A binder for this site on a predicted peroxiredoxin from Thiotrichales had to solve a mixed chemical problem. The helices there present small and nonpolar side chains, which call for a close, water-excluding fit, but right beside them lie acidic groups that are costly to bury without a polar partner.

The target sequence: MDNYLAPRHCVVILTTGNEDAGKRATLAFSAACSAIAMDMNSHVFLVGDGSFWAYEGHTHGIHAPGFPPLEELVSNYLELEGKLYICSACDQVCSLLPAKNHLPTKRAGVEPRGLASVLHYTINGSAITF

The starting design, a 79-residue minibinder: SSFLFLRVARPTPEKIRYSVDFLRDGELLRAKAVYNKKKNRLTIVAFERGAIRFFTFTARAKSDEPLELELSRRSRRRR

A model of the two together, with the target as the first chain:
């Protein structure tokens, strides 16, 4: 038996990397945590330049005014069982770059997913892009 | 001090999810929480005055029944 409710999905698509000092990533993970607090099934989909955030250490030192630090947002998001995906195509492209200086460790809890599975969640939900 | 009133628990092998009513500074907040069994940590997310807030407690399960948690106080400063 499920939770008696069919909670809606909230899909957060994060397309930007570190070019804005993590401002949009901060907004994206704040929205994703807010969805959890509102009893939604929260999904963060890292695509394109946003795949930067899939790797350990990349959130360190980012603290936009008026928001929690980005590492706190991501860590709590995952602790609260928020879902975090990296686009499968983007992950494969990163894996094909020269290995020595390319292979930062992927953050625990990041799962590869194709775009179609992300779009499936929007059938009973909404999507927000950053 | 803070008080938690647990409404729903959904256990998994490693974590327990709660819908909680979180009394904070005289205001009752509807919130979600997860207890991490390995870390002895309860993490709470709630809205307070229109912003998300996180609260973290060291917590220890007292039994396997509807979970009773022994909490240590922690406060969290916003930046």
């Amino acid at each position: 038996m499920d939770n008696y409710l069919a909670p809606r999905h909230c899909v957060v698509i994060l397309t930007t990397g570190n070019e804005d000092a993590g401002k949009r990533a901060t907004l994206a993970f704040s929205a994703a945590c807010s969805a959890i607090a509102m009893d939604m099934n929260s999904h963060v989909f890292l695509v394109g330049d946003g795949s930067f955030w899939a790797y350990e250490g990349h959130t360190h030192g980012i603290h936009a005014p008026g928001f929690p630090p980005l590492e706190e947002l991501v860590s709590n998001y995952l602790e609260l069982e928020g879902k975090l995906y990296i686009c499968s195509a983007c992950d494969q492209v990163c894996s094909l770059l020269p290995a020595k200086n390319h292979l930062p460790t992927k953050r625990a809890g990041v799962e590869p997913r194709g775009l179609a599975s992300v779009l499936h969640y929007t059938i009973n939900g909404s999507a927000i892009t950053f | 001090s803070s008080f938690l009133f647990l409404r729903v628990a959904r256990p998994t092998p490693e974590k327990i999810r709660y819908s909680v009513d979180f009394l904070r500074d005289g205001e009752l907040l509807r919130a979600k929480a997860v207890y991490n069994k390995k870390k002895n940590r309860l993490t709470i997310v709630a809205f307070e005055r229109g912003a998300i807030r996180f609260f973290t407690f060291t917590a220890r399960a007292k039994s396997d029944e509807p979970l009773e948690l022994e909490l240590s106080r922690r406060s969290r400063r916003r930046r």

All structures and binding effects described here were computed by a model, and none should be taken as a laboratory result.

The starting design met the target with the face of a sheet. Its Val34, Thr43, Val45, Phe47, Ile52 and Phe54 covered the helices, with Phe54 reaching target Cys33, Pro68, Glu72, Leu73, Asn76 and Leu80. Around them, binder Lys15, Arg17, Lys32, Asn36 and Lys39 engaged the target's acidic Asp39, Glu79 and Glu81. Every mutation below was made in the binder, and each variant was built on the running best and compared with it.

The first variant combined Asn40 to Arg, Phe47 to Leu and Thr56 to Ile, and it scored above the starting design. Leu47, on the fourth strand, covered the same target residues as the phenylalanine had: Ser34, Ala37 and Met38. An aromatic ring was apparently unnecessary there. Ile56 only grazed target Asn76, and Arg40 found no lasting partner, while binder Arg30 gained a hydrogen bond to the backbone of target Met38. No single mutation could be credited, and all three were carried forward.

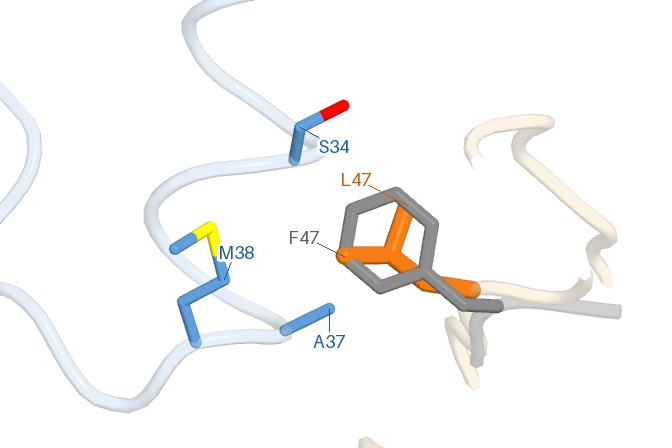
Phe47 to Leu beside target Ser34, Ala37 and Met38, with the old side chain gray, the new one orange and the target's residues blue, as in all the close-ups. In every panel, a dashed line is a polar contact in that particular model; the discussion ignores those that don't recur across predictions.

Lys39 to Thr, Ile52 to Val and Ala61 to Leu together gave a predicted gain. Val52, on the fifth strand, kept the isoleucine's contacts with target Ser30 and Cys33 and added Ser34, perhaps because a shorter branched side chain sat more easily against these small residues. Loop position 39 gave up its salt bridge to target Glu79, but binder Lys15 formed one instead. Leu61 made no steady contact, and Arg30 let go of Met38. This variant became the running best.

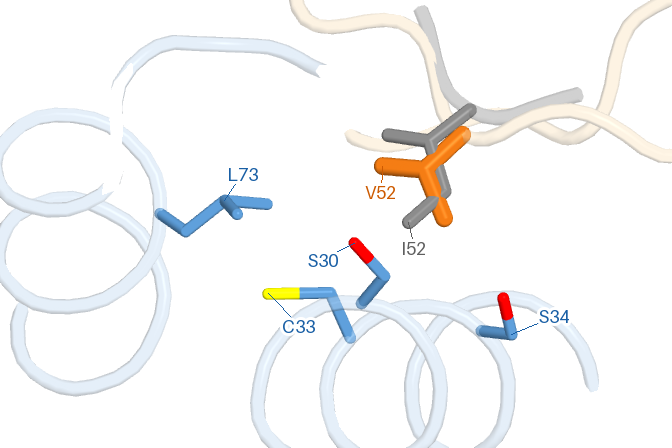
Ile52 to Val with target Ser30, Cys33, Ser34 and Leu73.

A variant carrying Lys15 to Arg, Arg17 to Ile and Phe54 to Ile was a poorer predicted binder. Ile54 still touched target Pro68, Glu72 and Leu73 but fell short of Cys33 and Asn76. On the second strand, Arg15 merely brushed Glu79, which the lysine had held by a salt bridge and a hydrogen bond, and Ile17 could not pair with the charge of Glu81. Both the nonpolar center and the charged rim had thinned, so either could have been responsible.

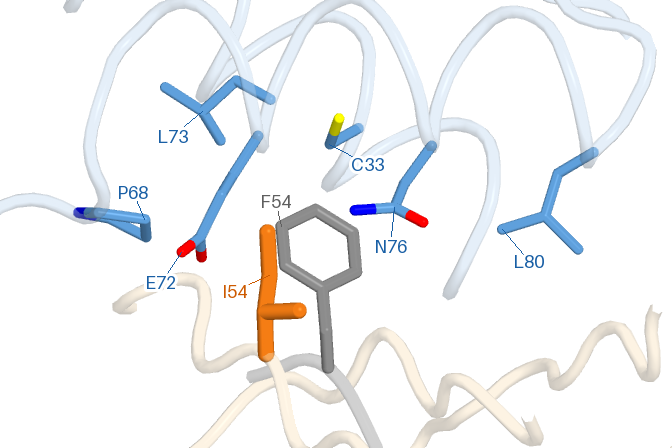
Phe54 to Ile among target Cys33, Pro68, Glu72, Leu73, Asn76 and Leu80.

With Arg17 to Leu, Ala46 to Gly and Ile56 to Thr, the design scored below the running best. Leu17 lay against target Glu81 without the arginine's salt bridge, although binder Arg10 supplied another. Thr56 lost the light touch on Asn76, and binder Thr43 came away from Asn76 and Leu80. Position 46 hardly met the target either way, but glycine tends to destabilize strands and may have loosened the sheet.

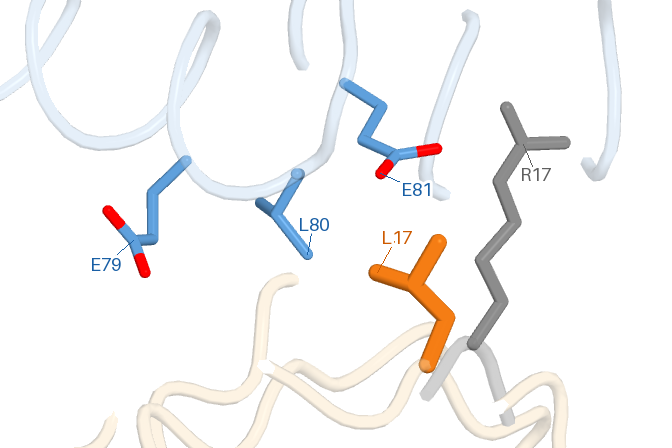
Arg17 to Leu near target Glu79, Leu80 and Glu81.

Ala51 to Arg with Ser63 to Lys left the prediction about level. Arg51 reached from the fifth strand to donate a hydrogen bond to the backbone of target Gly66, whereas Lys63, in a loop, found no partner. A peripheral hydrogen bond often earns little because water can satisfy the same groups, which may have been the case here. Neither mutation was kept.

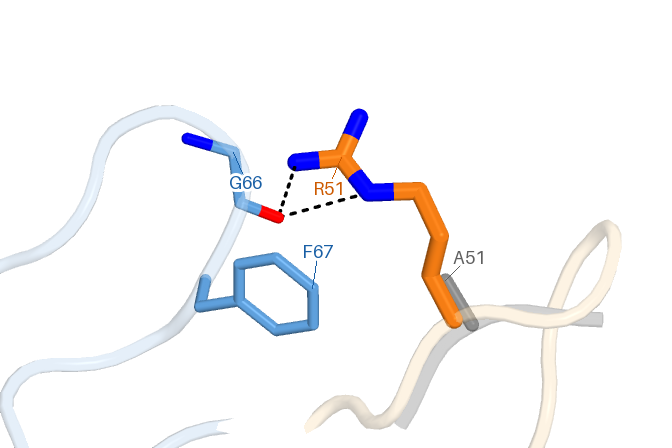
Ala51 to Arg next to target Gly66 and Phe67.

Three neighboring mutations on the third strand, Lys32 to Ile, Ala33 to Leu and Val34 to Leu, produced a predicted loss. Lys32 had done two jobs, laying its hydrocarbon stem on target Ile36 and Ala37 and pairing its charged tip with Asp39. Isoleucine kept neither the Ile36 contact nor the salt bridge. Leu33 did not engage the target, and Leu34 extended from Leu80 to Glu81. Binder Arg17 picked up Asp39, but Lys15 lost its bridge to Glu79, suggesting a disturbed charged rim.

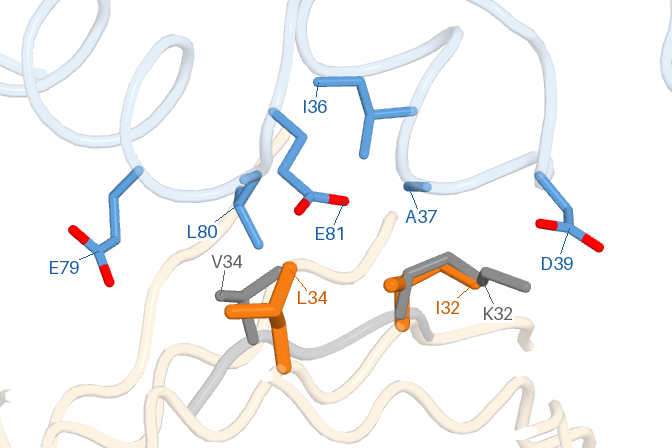
Lys32 to Ile and Val34 to Leu with target Ile36, Ala37, Asp39, Glu79, Leu80 and Glu81.

The combination of Lys32 to Phe, Leu47 to Met and Ile56 to Val also scored below the running best. Phe32 touched only target Ile36, giving up Ala37 and the salt bridge to Asp39. Met47 retained Ser34 but not Ala37 or Met38, and Val56 no longer reached Asn76. All the replacements were hydrophobic, yet they covered less of the target, so shape and charge seemed to matter more than greasiness alone.

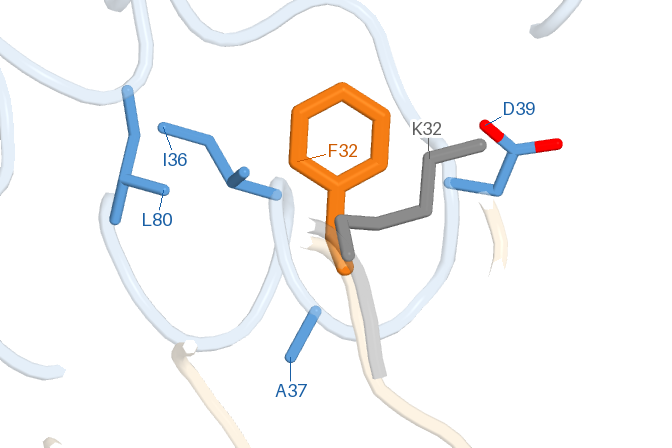
Lys32 to Phe beside target Ile36, Ala37, Asp39 and Leu80.

Lys15 to Tyr, Arg17 to Lys and Phe54 to Asn brought a large predicted loss. The variant could not be placed reliably on the target, so its contacts were unknown. Chemically, it had removed the charge facing target Glu79 and put a small polar amide where a ring had lain against Pro68 and Leu73, and either might have undermined the interface.

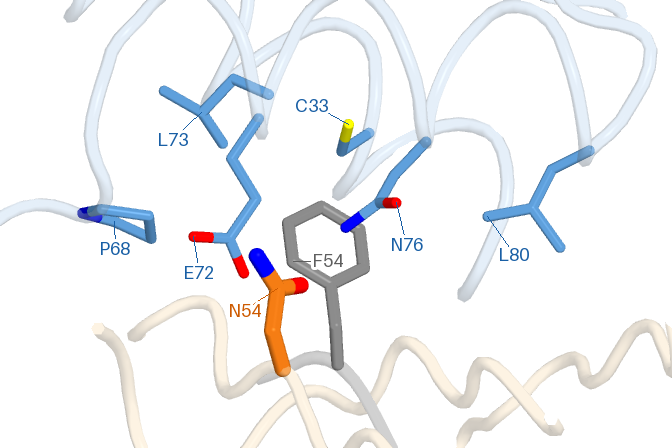
Phe54 to Asn with target Cys33, Pro68, Glu72, Leu73, Asn76 and Leu80.

Pairing Leu47 to Gln with Phe54 to Leu made a far poorer predicted binder. Gln47 formed a hydrogen bond with target Ser34 and still touched Met38, but left Ala37. Leu54 held Glu72, Leu73 and Asn76 while missing Cys33 and Pro68. The new hydrogen bond evidently did not make up for the nonpolar coverage lost at these two positions.

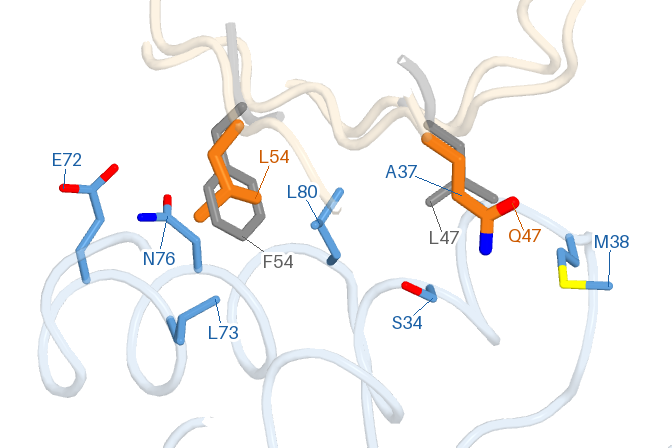
Phe54 to Leu and Leu47 to Gln with target Ser34, Ala37, Met38, Glu72, Leu73, Asn76 and Leu80.

Ala31 to Ser with Glu65 to Asn yielded a better predicted binder. Ser31, on the third strand, formed a backbone-to-backbone hydrogen bond with target Ala37 that the alanine had not shown, and neighboring Arg30 regained its hold on Met38. Since the new bond did not use the serine hydroxyl, a small shift in the strand's position may have been involved. Asn65 stayed clear of the target, though it removed a negative charge from a binder facing an acidic site. Both mutations passed into the running best.

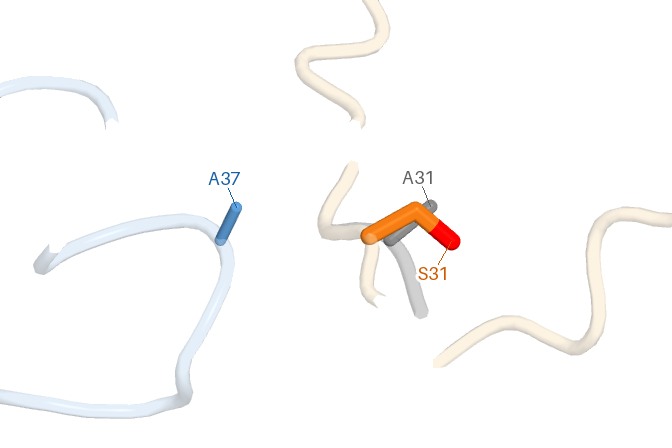
Ala31 to Ser alongside target Ala37.

The variant with Lys15 to Phe, Leu47 to Phe and Phe54 to Val scored far below this running best, and no dependable complex was predicted. Phenylalanine at 47 had been accommodated in the starting design, so suspicion fell more on the other two mutations. Phe15 could not pair with target Glu79, and Val54 was probably too short to span Cys33, Pro68 and Asn76.

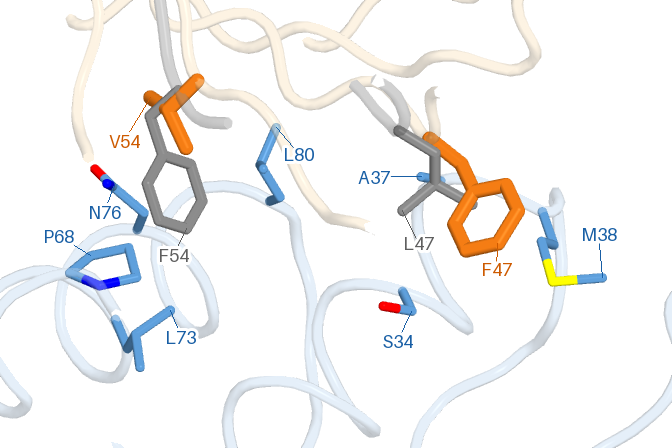
Phe54 to Val and Leu47 to Phe with target Ser34, Ala37, Met38, Pro68, Leu73, Asn76 and Leu80.

A predicted loss followed from Arg17 to Lys, Arg30 to Pro and Leu69 to Ala. Lys17 preserved the salt bridge to target Glu81. Pro30, in a loop, gave up the hydrogen bond to Met38 and only skimmed Ala37. Position 69, on the sixth strand, had no steady contact before or after, but trimming a leucine there may have weakened the binder's own fold.

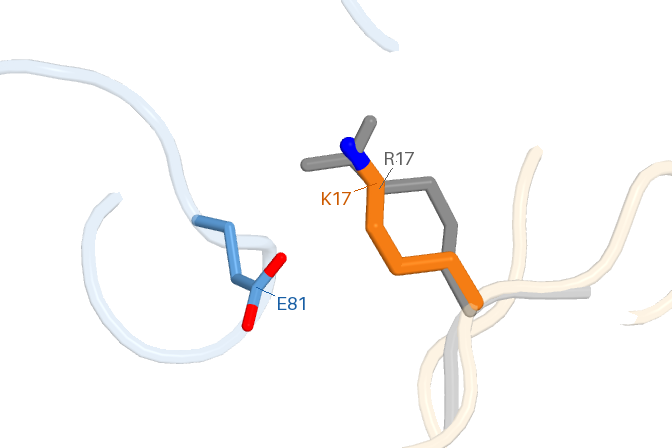
Arg17 to Lys facing target Glu81.

Val45 to Tyr, Leu47 to Ile and Phe54 to Gly scored far below the running best. The binder's position became too uncertain to read contacts from. Val45 had fitted among target Cys33, Ile36, Ala37 and Leu80, where tyrosine was plausibly too bulky, while glycine at 54 removed a broadly contacting side chain altogether.

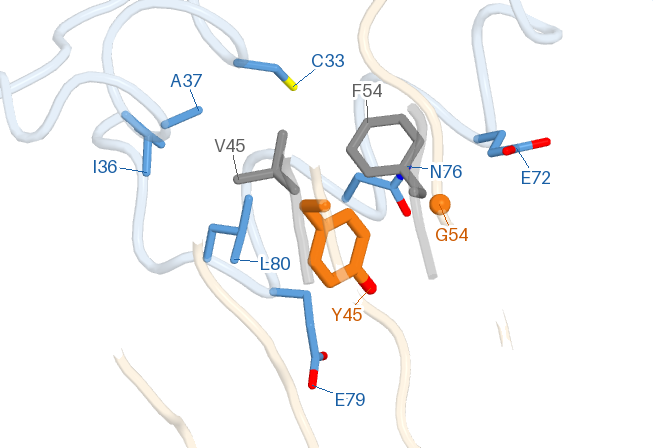
Val45 to Tyr and Phe54 to Gly with target Cys33, Ile36, Ala37, Glu72, Asn76, Glu79 and Leu80.

Asn36 to His together with Ala46 to Leu caused a large predicted loss. His36 kept the asparagine's hydrogen bond to target Glu79 and added one to its backbone. However, binder Lys15 lost both its salt bridge and its hydrogen bond with Glu79, pairing with Glu81 instead, and Arg30 lost its bond to Met38. Leu46, like the alanine, scarcely met Ala37. Histidine may have displaced the lysine, or leucine strained the fold; the contacts did not fully explain so large a drop.

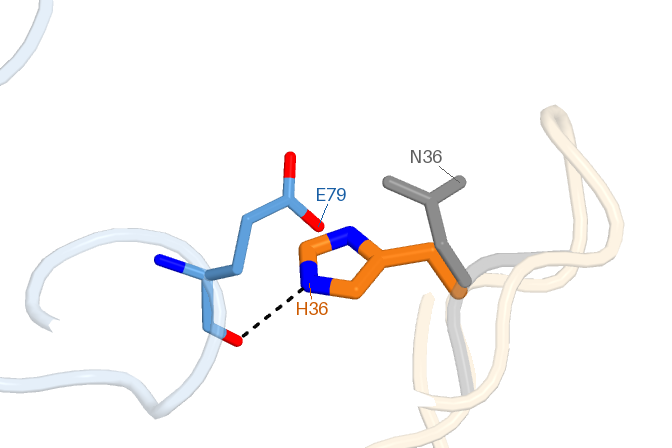
Asn36 to His at target Glu79.

Lys15 to Arg, Arg30 to Pro and Ser31 to Ala made essentially no predicted difference and were not adopted. Arg15 reproduced the lysine's interactions with target Glu79 and Glu81, so arginine could serve here despite its weak contact in the earlier variant. Pro30 again gave up Met38. Ala31 kept the backbone hydrogen bond to Ala37, showing that this bond did not require serine.

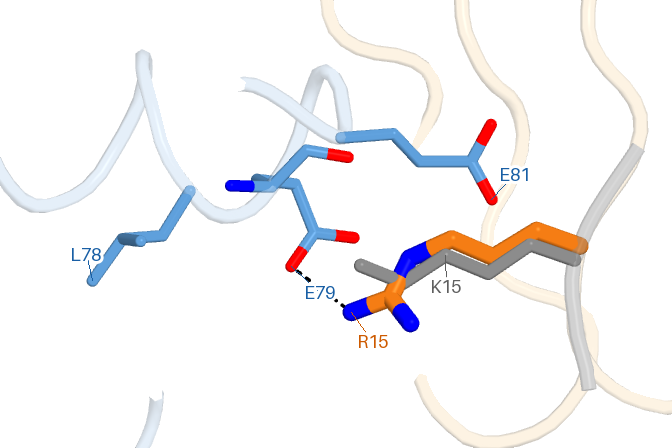
Lys15 to Arg with target Leu78, Glu79 and Glu81.

The set of Lys15 to Pro, Lys32 to Ala and Ala33 to Gln was a much poorer predicted binder, with no trustworthy placement on the target. It removed the charges facing both target Glu79 and Asp39. Proline also lacks the amide hydrogen used in strand pairing, so damage to the sheet may have contributed.

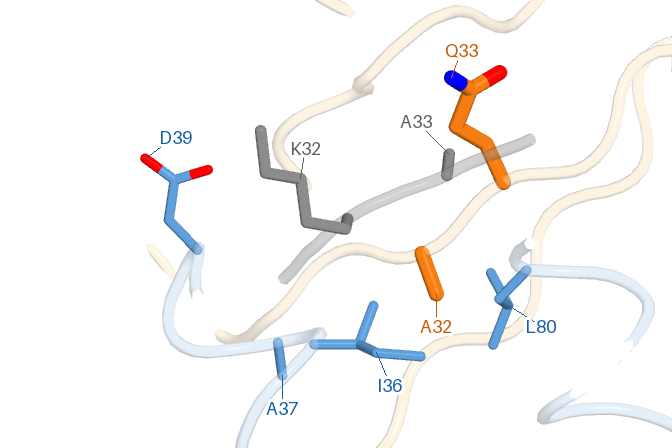
Lys32 to Ala and Ala33 to Gln, with the variant laid onto the earlier design's pose, near target Ile36, Ala37, Asp39 and Leu80.

Val45 to Leu, Leu47 to Glu and Phe54 to Val likewise led to a large predicted loss and an unresolved binding mode. Glu47 would have placed a charge against target Ala37 and Met38, close to the acidic Asp39. Leu45 may have crowded the helices while Val54 left them underfilled, but these effects could not be separated.

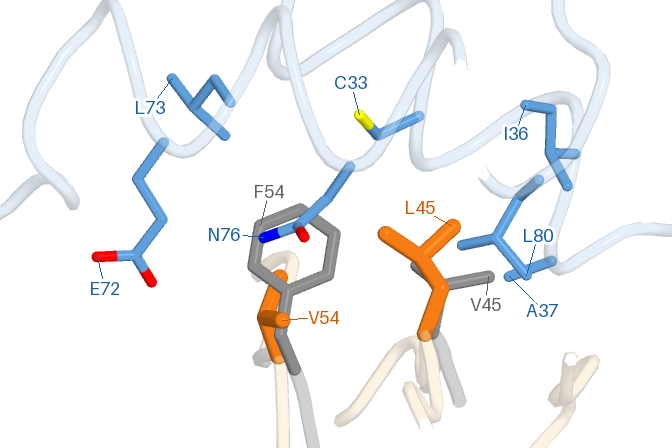
Val45 to Leu and Phe54 to Val with target Cys33, Ile36, Ala37, Glu72, Leu73, Asn76 and Leu80.

Arg17 to Lys, Arg30 to Pro and Ser31 to Ala scored about the same as the running best, which stayed in place. Lys17 touched target Glu81 without a salt bridge, Pro30 lost Met38, and Ala31 held the backbone bond to Ala37. The first two mutations had also appeared in the losing variant with Leu69 to Ala, so their tolerance here pointed toward Leu69 as the likelier source of that loss.

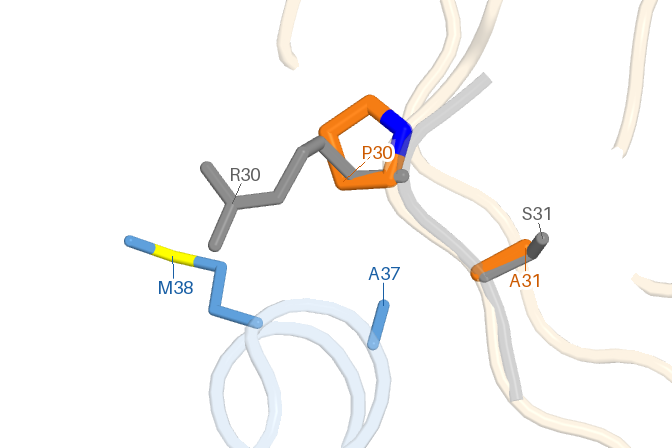
Arg30 to Pro and Ser31 to Ala beside target Ala37 and Met38.

With Val34 to Ala, Thr43 to Phe and Phe54 to Met, the design scored far below the running best. Ala34 still touched target Leu80, but Phe43 traded the threonine's contacts with Asn76 and Leu80 for Glu79. Met54 covered most of the ring's former partners except Cys33. The backbone bond between binder Ser31 and target Ala37 also disappeared, suggesting that the sheet no longer sat as closely.

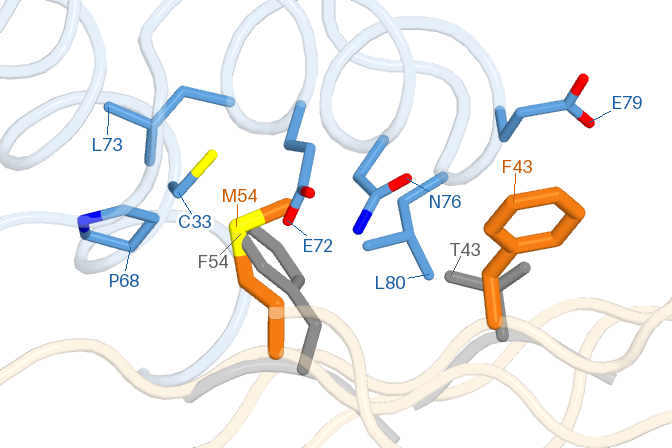
Phe54 to Met and Thr43 to Phe with target Cys33, Pro68, Glu72, Leu73, Asn76, Glu79 and Leu80.

The best design overall was therefore the one completed by Ala31 to Ser and Glu65 to Asn, which also carried Lys39 to Thr, Asn40 to Arg, Phe47 to Leu, Ile52 to Val, Thr56 to Ile and Ala61 to Leu. It was a far better predicted binder than the start, and its interface was modelled with confidence.

Its sequence: SSFLFLRVARPTPEKIRYSVDFLRDGELLRSKAVYNKKTRRLTIVALERGAVRFFIFTARLKSDNPLELELSRRSRRRR

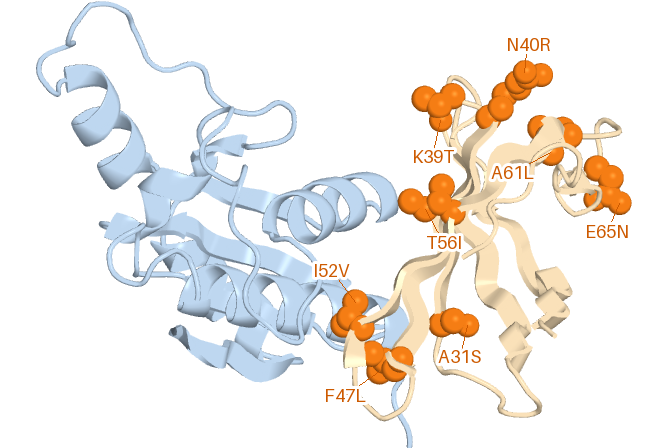
The final complex, with the target pale blue, the binder pale orange and the side chains that differ from the start as orange spheres.

Against this target, the predictions favored a closely fitted nonpolar center. Binder Phe54 spanned target Cys33, Pro68, Glu72, Leu73 and Asn76, and every variant replacing it lost ground, although none changed it alone. Compact side chains suited the positions around it: Val34 and Thr43 on target Leu80, Val45 between the helices, Leu47 over Ala37 and Met38, and Val52 against Ser30, Cys33 and Ser34.

At the rim, the predictions favored lysine or arginine at binder positions 15 and 17 for target Glu79 and Glu81, Lys32 for Asp39, Asn36 for Glu79, and a small residue at 31 with its backbone bonded to Ala37. The changes to avoid, judging from these combined mutations, were shrinking Phe54, adding bulk at 43 or 45, making 47 polar, replacing the rim's positive charges with nonpolar groups, and disturbing residues such as Ala46 and Leu69 that may support the binder's fold.